Engineer: The target is a DUF1579 domain-containing protein from Flavobacteriaceae.

Target sequence: MKTLISYIIITLSISYSVYSQDFEVSDTNVMEPLQFMLGKWEGNAWSMTRDGKVESNISEHIYCKTNCNIMVAEGLGTKINPETNETVIVHDAFGIMYLDPDTKKLTLRAYKDNKISISEIELIEDKVIRWEMTIPNQGTARFTSDYSTENTWIEVGEFSRDGETWIQFLGMELIRIDN

Starting minibinder: MTKEEIYEKAMQVVQEIIDRDMDEEEAKEFLEKSFEELKEYVPDEDRPLLKEAIYTYYWFQVTGNNIFEEE

Structure prediction before any mutation:
């Protein structure tokens, strides 16, 4: 094995020049498998909380960065304060979607309330994705986002303590608002 | 009851706990009573779903919907 090192040094000098000339920063759209998610989206959601079922208005903006080698998702949930007639932010989340170079998996890194989660994004059907979050000693949250109907984003959030019975705790229905 | 109706009934059970400001002991008794009453309106095969929905929604009420890991 070590006997090849001297030969490799000379060869690498030539190969490095050729590699350097042929190696470009990728122009590839590595997030192309998820391009159906791009756009500005608005609609409504509900979730089960400490206060029972809570409903909110949702906006989502999903866009490309770095020649669409990364996608960004910005999620905002709001309500109208009935006393002041002002918009109140009740949910604010930020996500980065990328292809993990080590695992080769589409990955979501999400930020909410100074907490971070990292999940694999699975394309379970055409224009239908799923990701999961495991809560230690409690169970698994699973999210399924369905974009298969034109200009429509339907999402369900489900929880399971045993991986067999899944209880829906979140529903979201959004329409694309940018053309 | 359909699956959607099961979820709606489970939500109503938890809403009653909230509206009456039940403590933990009261709430646990109410969950058991509610399941025993509601199970008569679902097929036997759906009774586990009804039970799990009631307890899952109660767990979210107690924990504050803590899906993300706490600090």
């Amino acid at each position: 094995m070590k006997t090849l090192i001297s030969y490799i040094i000379i060869t690498l000098s030539i190969s490095y020049s050729v590699y350097s000339q042929d190696f470009e920063v990728s122009d590839t759209n590595v997030m192309e498998p998820l391009q159906f998610m791009l756009g500005k989206w608005e609609g409504n959601a509900w979730s089960m909380t400490r206060d029972g079922k809570v409903e909110s208005n949702i906006s989502e903006h999903i866009y490309c960065k770095t020649n669409c080698n990364i996608m960004v998702a910005e999620g905002l949930g709001t309500k109208i304060n009935p006393e002041t007639n002002e918009t109140v932010i009740v949910h604010d989340a930020f996500g980065i979607m990328y292809l993990d170079p080590d695992t080769k998996k589409l990955t979501l890194r999400a930020y909410k309330d100074n907490k971070i989660s990292i999940s694999e994004i699975e394309l379970i059907e055409d224009k239908v994705i799923r990701w999961e979050m495991t809560i230690p000693n409690q169970g698994t949250a699973r999210f399924t986002s369905d974009y298969s109907t034109e200009n429509t984003w339907i999402e369900v959030g489900e929880f399971s303590r045993d991986g067999e019975t899944w209880i829906q705790f979140l529903g979201m229905e959004l329409i694309r608002i940018d053309n | 009851m359909t699956k959607e109706e099961i979820y709606e009934k489970a939500m109503q059970v938890v809403q009653e706990i909230i509206d009456r400001d039940m403590d933990e002991e009261e709430a646990k008794e109410f969950l058991e009573k509610s399941f025993e009453e509601l199970k008569e309106y679902v097929p036997d095969e759906d009774r586990p779903l009804l039970k799990e929905a009631i307890y899952t929604y109660y767990w979210f009420q107690v924990t504050g919907n803590n899906i993300f890991e706490e600090e």

Analyst: All structures and binding outcomes here are computed; none is measured.

Engineer: The first design swaps Y7N and Y57W. Binder Y7 rests on target I167 and Q168 and hydrogen-bonds to the W166 backbone. Binder Y57 lies against target M48, I167 and F169 and hydrogen-bonds to the Q168 backbone. Should it keep, gain or lose binding?

Analyst: It is likely to lose a great deal. W57 keeps the hydrophobic contacts, but N7 only grazes the target and both hydrogen bonds disappear. Losing those anchors may be the cause, though the swaps can't be separated.

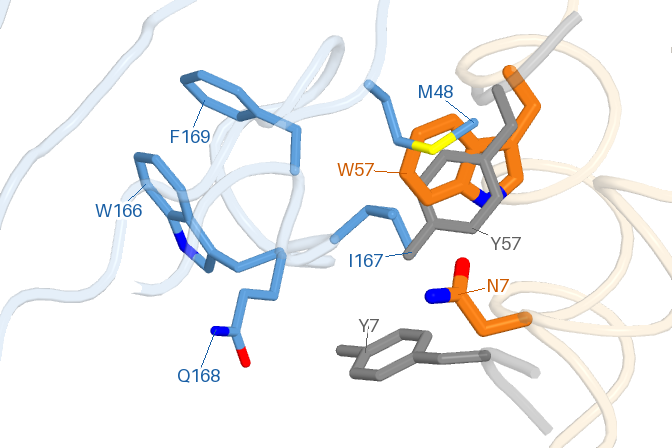
Y7N and Y57W beside target M48 and W166 to F169, with old side chains gray, new ones orange and target residues blue. The close-ups each come from a single predicted structure, whose polar contacts are dashed; the text follows the consensus of the predictions, so the two can differ.

Engineer: Assume M11Y and Y57M, where binder M11 sits against target W46, M48 and K53, and Y57 bonds to target Q168. Is binding predicted to drop?

Analyst: Yes, sharply. Y11 adds a hydrogen bond to the target's Q168 backbone, but M57 retains only target I167 and the binder shifts. The new bond apparently can't replace the tyrosine at 57.

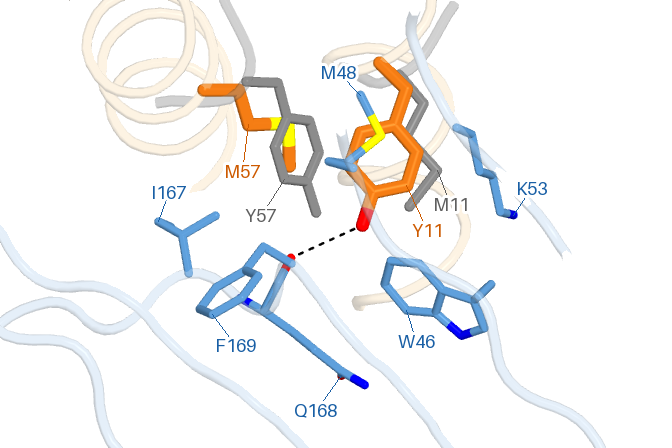
M11Y and Y57M with target W46, M48, K53 and I167 to F169.

Engineer: Binder L49 only brushes target T165 to I167, and binder E70 hardly reaches target K115. Does predicted binding survive L49E with E70D?

Analyst: No, it weakens. Neither new residue makes much contact, so the interface explains little. A charge near the target's hydrophobic W166 and I167 may be unwelcome.

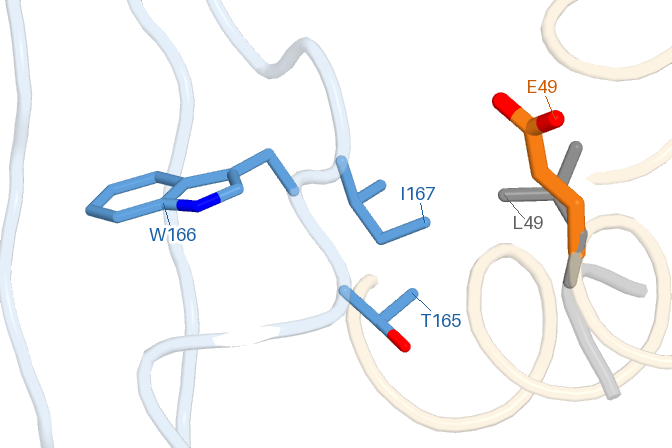
L49E near target T165, W166 and I167.

Engineer: What is expected of Q61H with E70P? Binder Q61 leans on target R50, and E70 is nearly out of contact.

Analyst: A likely gain, and this design becomes the parent. H61 makes backbone hydrogen bonds with target R50, P70 settles on target L108 and W131, and binder F68 adds target A110, Y111 and I116. Proline may stiffen the tail while covering a hydrophobic patch, but either swap could be responsible.

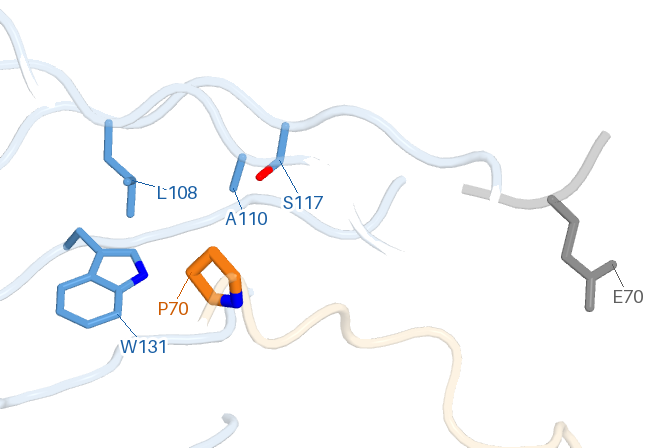
E70P with target L108, A110, S117 and W131, the old binder overlaid on the new pose.

Engineer: Suppose we introduce F60A and I67V. Binder F60 covers target M48, F159 and F169, while I67 nestles among target I135, A141, F143, F159 and F169. Does predicted binding fall?

Analyst: Yes, steeply. A60 loses all three partners, V67 keeps only target I135 and F159, and backbone bonds to target R50 break. Removing the ring probably leaves a hydrophobic surface poorly covered.

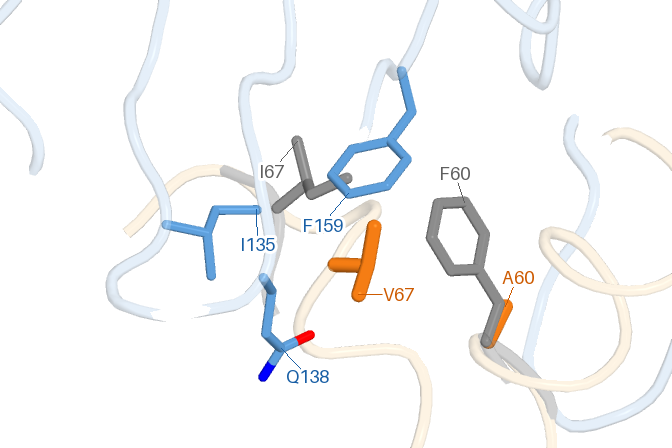
F60A and I67V with target I135, Q138 and F159, the old binder overlaid on the new pose.

Engineer: Does binding hold up in the model with T56F and Y57F? Binder T56 touches target I167, and Y57 has its hydrophobic contacts and its bond to target Q168.

Analyst: No, it is predicted to be far weaker. F57 keeps the packing but has no hydroxyl for that bond. F56 reaches target F159 and F169 while binder F60 loses F159, so crowding may also contribute.

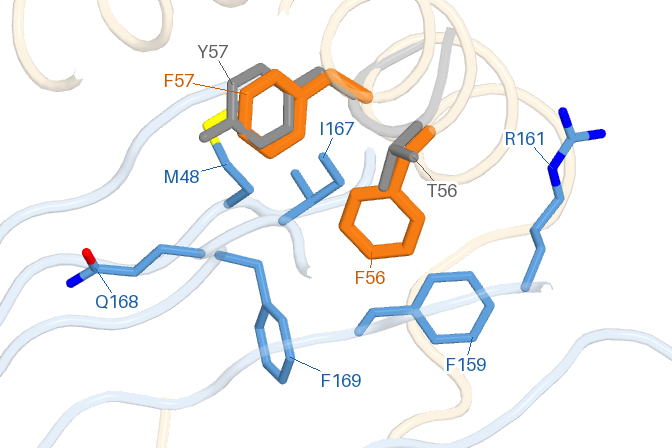
T56F and Y57F with target M48, F159, R161 and I167 to F169.

Engineer: I'd like the expected result for L49F with T56I. Binder L49 skims target T165 to I167, and T56 contacts only I167.

Analyst: It is likely to gain binding, and it becomes the parent, keeping H61 and P70. F49 now lies on target I167, and I56 spans target F159, R161 and I167. Fuller hydrophobic cover plausibly outweighs binder Y7's lost bond to target W166, though neither swap is isolated.

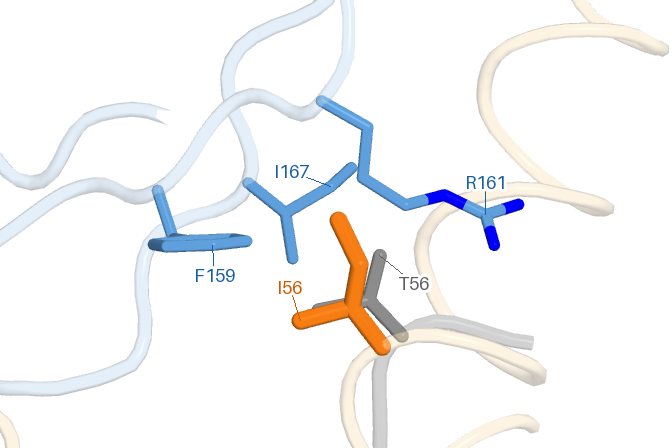
T56I with target F159, R161 and I167.

Engineer: Assume Y57I and F60H, replacing the binder rings that share target M48 and F169. Is a drop predicted?

Analyst: Yes, a large one. I57 scarcely meets the target and loses the bond to Q168, while H60 loses target F159. A shorter side chain and a more polar ring probably both suit this hydrophobic surface poorly.

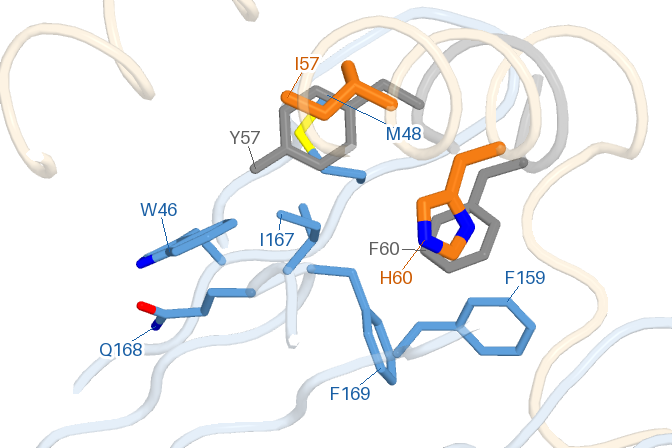
Y57I and F60H with target W46, M48, F159 and I167 to F169.

Engineer: Binder I67 fills the patch around target I135 and F169. Binder E71 sits near the like charges of target E60 and E155, with a backbone bond to target H91. Does modelled binding survive I67G and E71N?

Analyst: Yes, about intact, so the parent stays. G67 gives up nearly all the packing, and N71 keeps the bond without the negative side chain. Reduced repulsion may offset the loss, or I67 may matter less than its contacts suggest.

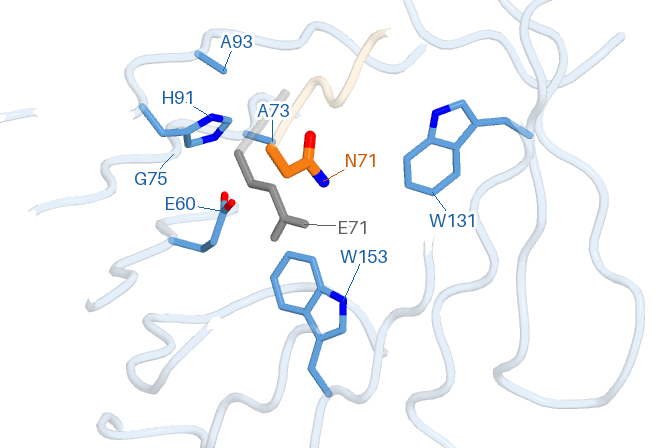
E71N among target E60, H91, A93, W131 and W153.

Engineer: Should N65L with N66S keep, gain or lose binding? Binder N65 hydrogen-bonds to the target's M48 backbone, and N66 just grazes target K115.

Analyst: It is likely to keep it, with no change of parent. L65 trades the bond for packing on target Q138 and F159, perhaps an even exchange. S66 stays peripheral.

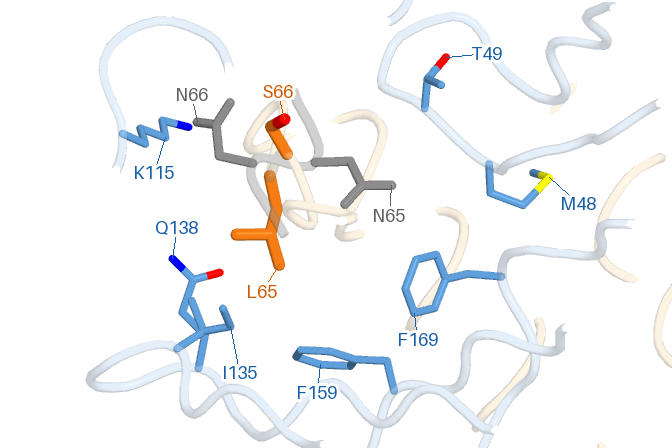
N65L and N66S with target M48, K115, Q138 and F159.

Engineer: Say we make A53R and P70R. Binder A53 sits on target I167, and P70 on target L108, A110 and W131. Does predicted binding drop?

Analyst: Yes, heavily. R53 bonds to the target's Q168 backbone, binder Y7 loses its own bond there, and the pose changes. R70 finds no stable partner. The long arginine at 53 may displace Y7, though losing the proline could contribute.

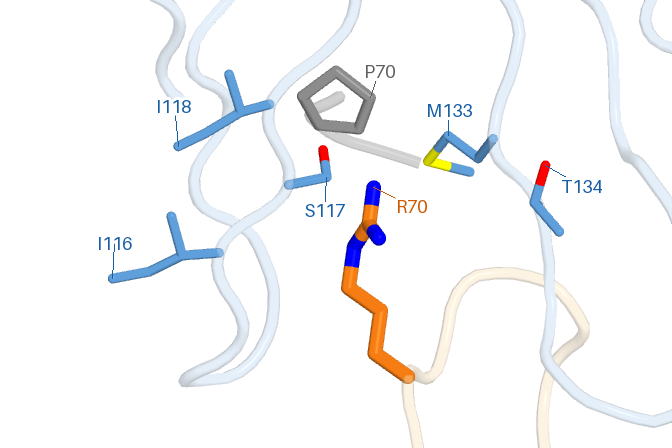
P70R near target I116, S117 and M133, the old binder overlaid on the new pose.

Engineer: Binder E52 forms a salt bridge with target R161 and, like A53, touches target I167. Is binding predicted to withstand E52I and A53Y?

Analyst: No, it weakens greatly. I52 keeps only target T165, and the salt bridge is gone. Y53 bonds to target Q168, Y7 again loses its hold, and the binder moves. That repeat suggests position 53 has little room.

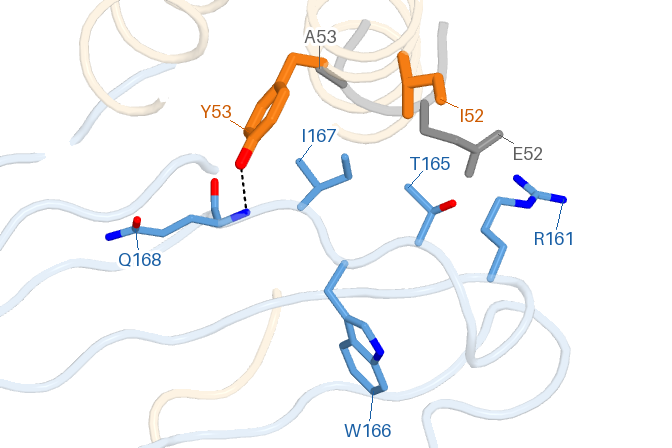
E52I and A53Y with target R161 and T165 to Q168.

Engineer: What is the forecast for Y55M with N66S? Binder Y55 and N66 have only glancing contact with target R161 and K115, respectively.

Analyst: Binding is likely to stay level, and the parent stands. Both replacements remain at the fringe, where side-chain identity probably matters little.

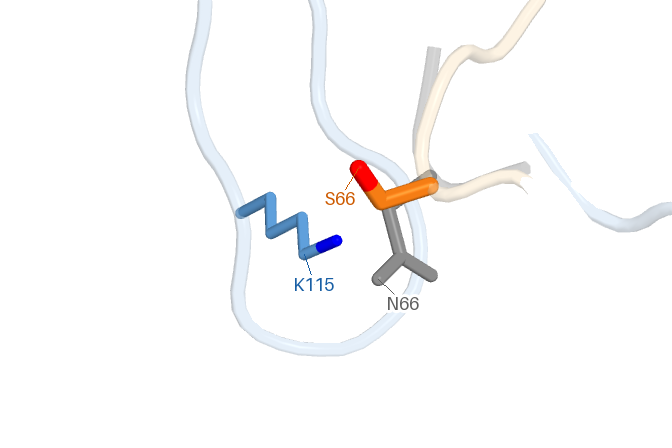
N66S beside target K115.

Engineer: Assume Y7Q and E71N. Binder Y7 lies on target I167 and Q168, bonding to the Q168 backbone, and E71 faces target E60 and E155. Is binding predicted to fall?

Analyst: No, it stays about level, leaving the parent in place. Q7 loses target I167 but preserves the hydrogen bond, and N71 again removes a like charge. Glutamine seems long enough to reach the backbone where the earlier asparagine did not.

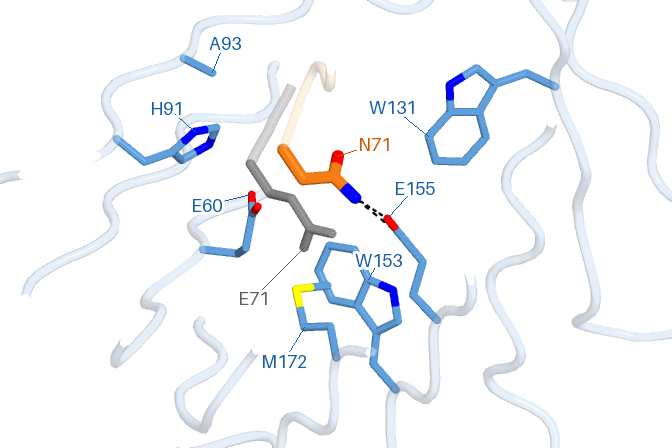
E71N among target E60, H91, W153 and E155.

Engineer: Does computed binding survive G64K and E69A? Binder G64 is barely in contact with target R50. Binder E69 rests on target F143 and L170, near the negative E155.

Analyst: Yes, essentially unchanged, and the parent is retained. K64 stays marginal, while A69 keeps target F143 and sheds both L170 and the repulsion, effects that may cancel.

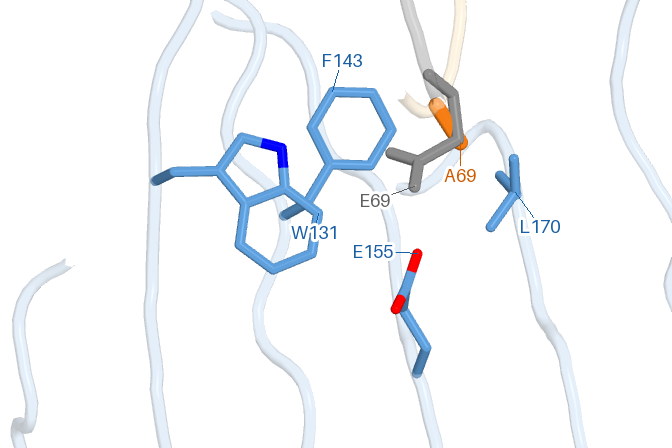
E69A with target W131, F143, E155 and L170.

Engineer: Should T63Y with F68Y keep, gain or lose binding? Binder T63 has a backbone bond to target R50, and F68 spreads across target A110 to K112, K115 to S117 and M133.

Analyst: It is likely to keep it, without replacing the parent. Y63 preserves the bond, which needs no particular side chain. Y68 retains only target K115, and the contacts don't explain why that costs so little.

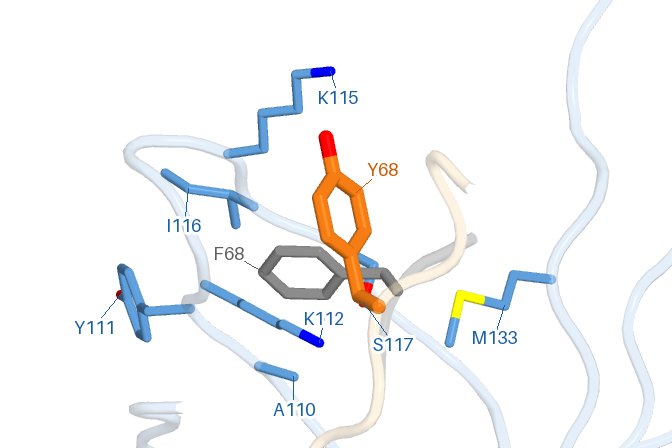
F68Y with target A110 to K112, K115 to S117 and M133.

Engineer: Suppose P70Y and E71V, with binder P70 on target L108, A110 and W131, and E71 near target E60 and H91. Is a drop predicted?

Analyst: No, it holds roughly level, and the parent remains. Both new residues touch the target only lightly. Removing the charge may balance the lost packing, but proline does not appear essential.

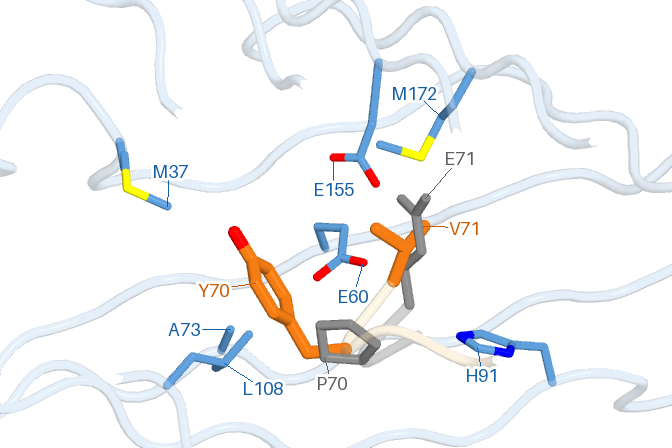
P70Y and E71V with target E60, H91, L108 and E155.

Engineer: Binder W59 lies on target Q138 and F159, and I67 on the hydrophobic patch around target I135. Does predicted binding come through W59F and I67D intact?

Analyst: Yes, about the same. F59 keeps target Q138, D67 forms a salt bridge with target K115, and binder F68 moves onto target I135 and F159. The tail seems to rearrange and compensate. Since glycine is also tolerated at 67, the earlier large loss with I67V more likely comes from F60A.

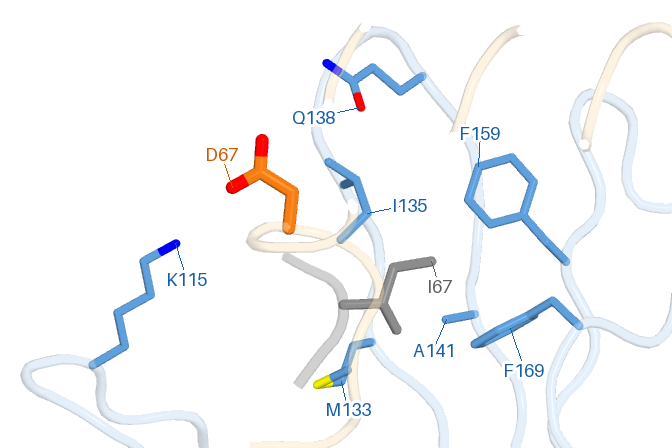
I67D with target K115, I135, F159 and F169.

Engineer: Which design is best overall?

Analyst: The parent carrying L49F, T56I, Q61H and E70P, which is predicted to bind better than the start.

Its sequence: MTKEEIYEKAMQVVQEIIDRDMDEEEAKEFLEKSFEELKEYVPDEDRPFLKEAIYIYYWFHVTGNNIFEPE

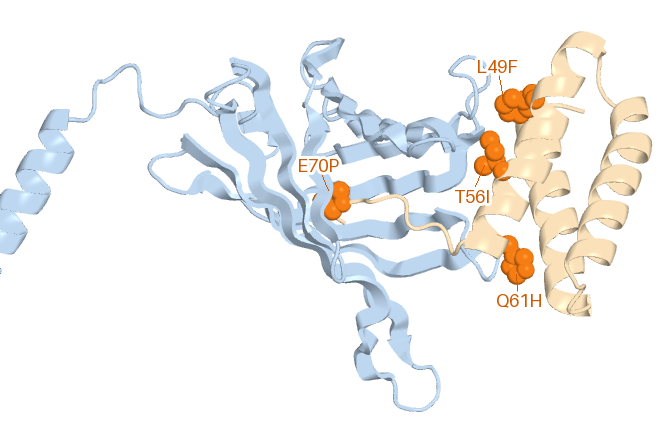
The final complex, target pale blue and binder pale orange, with side chains that differ from the start as orange spheres.

Engineer: What does this target want from a binder?

Analyst: The predictions favor hydrophobic cover of target M48, F159, I167 and F169 by the binder's third helix. That means phenylalanine at 60 and tyrosine at 57, which both packs and bonds to the target's Q168 backbone. Every design replacing either is predicted to lose heavily, although each carries a second swap.

Around them, the predictions favor F49 with I56, a small residue at 53, and E52 paired with target R161. Binder position 7 seems to need enough reach to hydrogen-bond to the target backbone, as tyrosine and glutamine have. H61 with P70 is also favored, adding bonds to target R50 and packing near target W131.

The tail from 64 to 71 tolerates many swaps despite its extensive contacts. What the predictions suggest avoiding is bulk at 53, losing the tyrosine at 57, a small or polar residue at 60 and, less certainly, a charge at 49.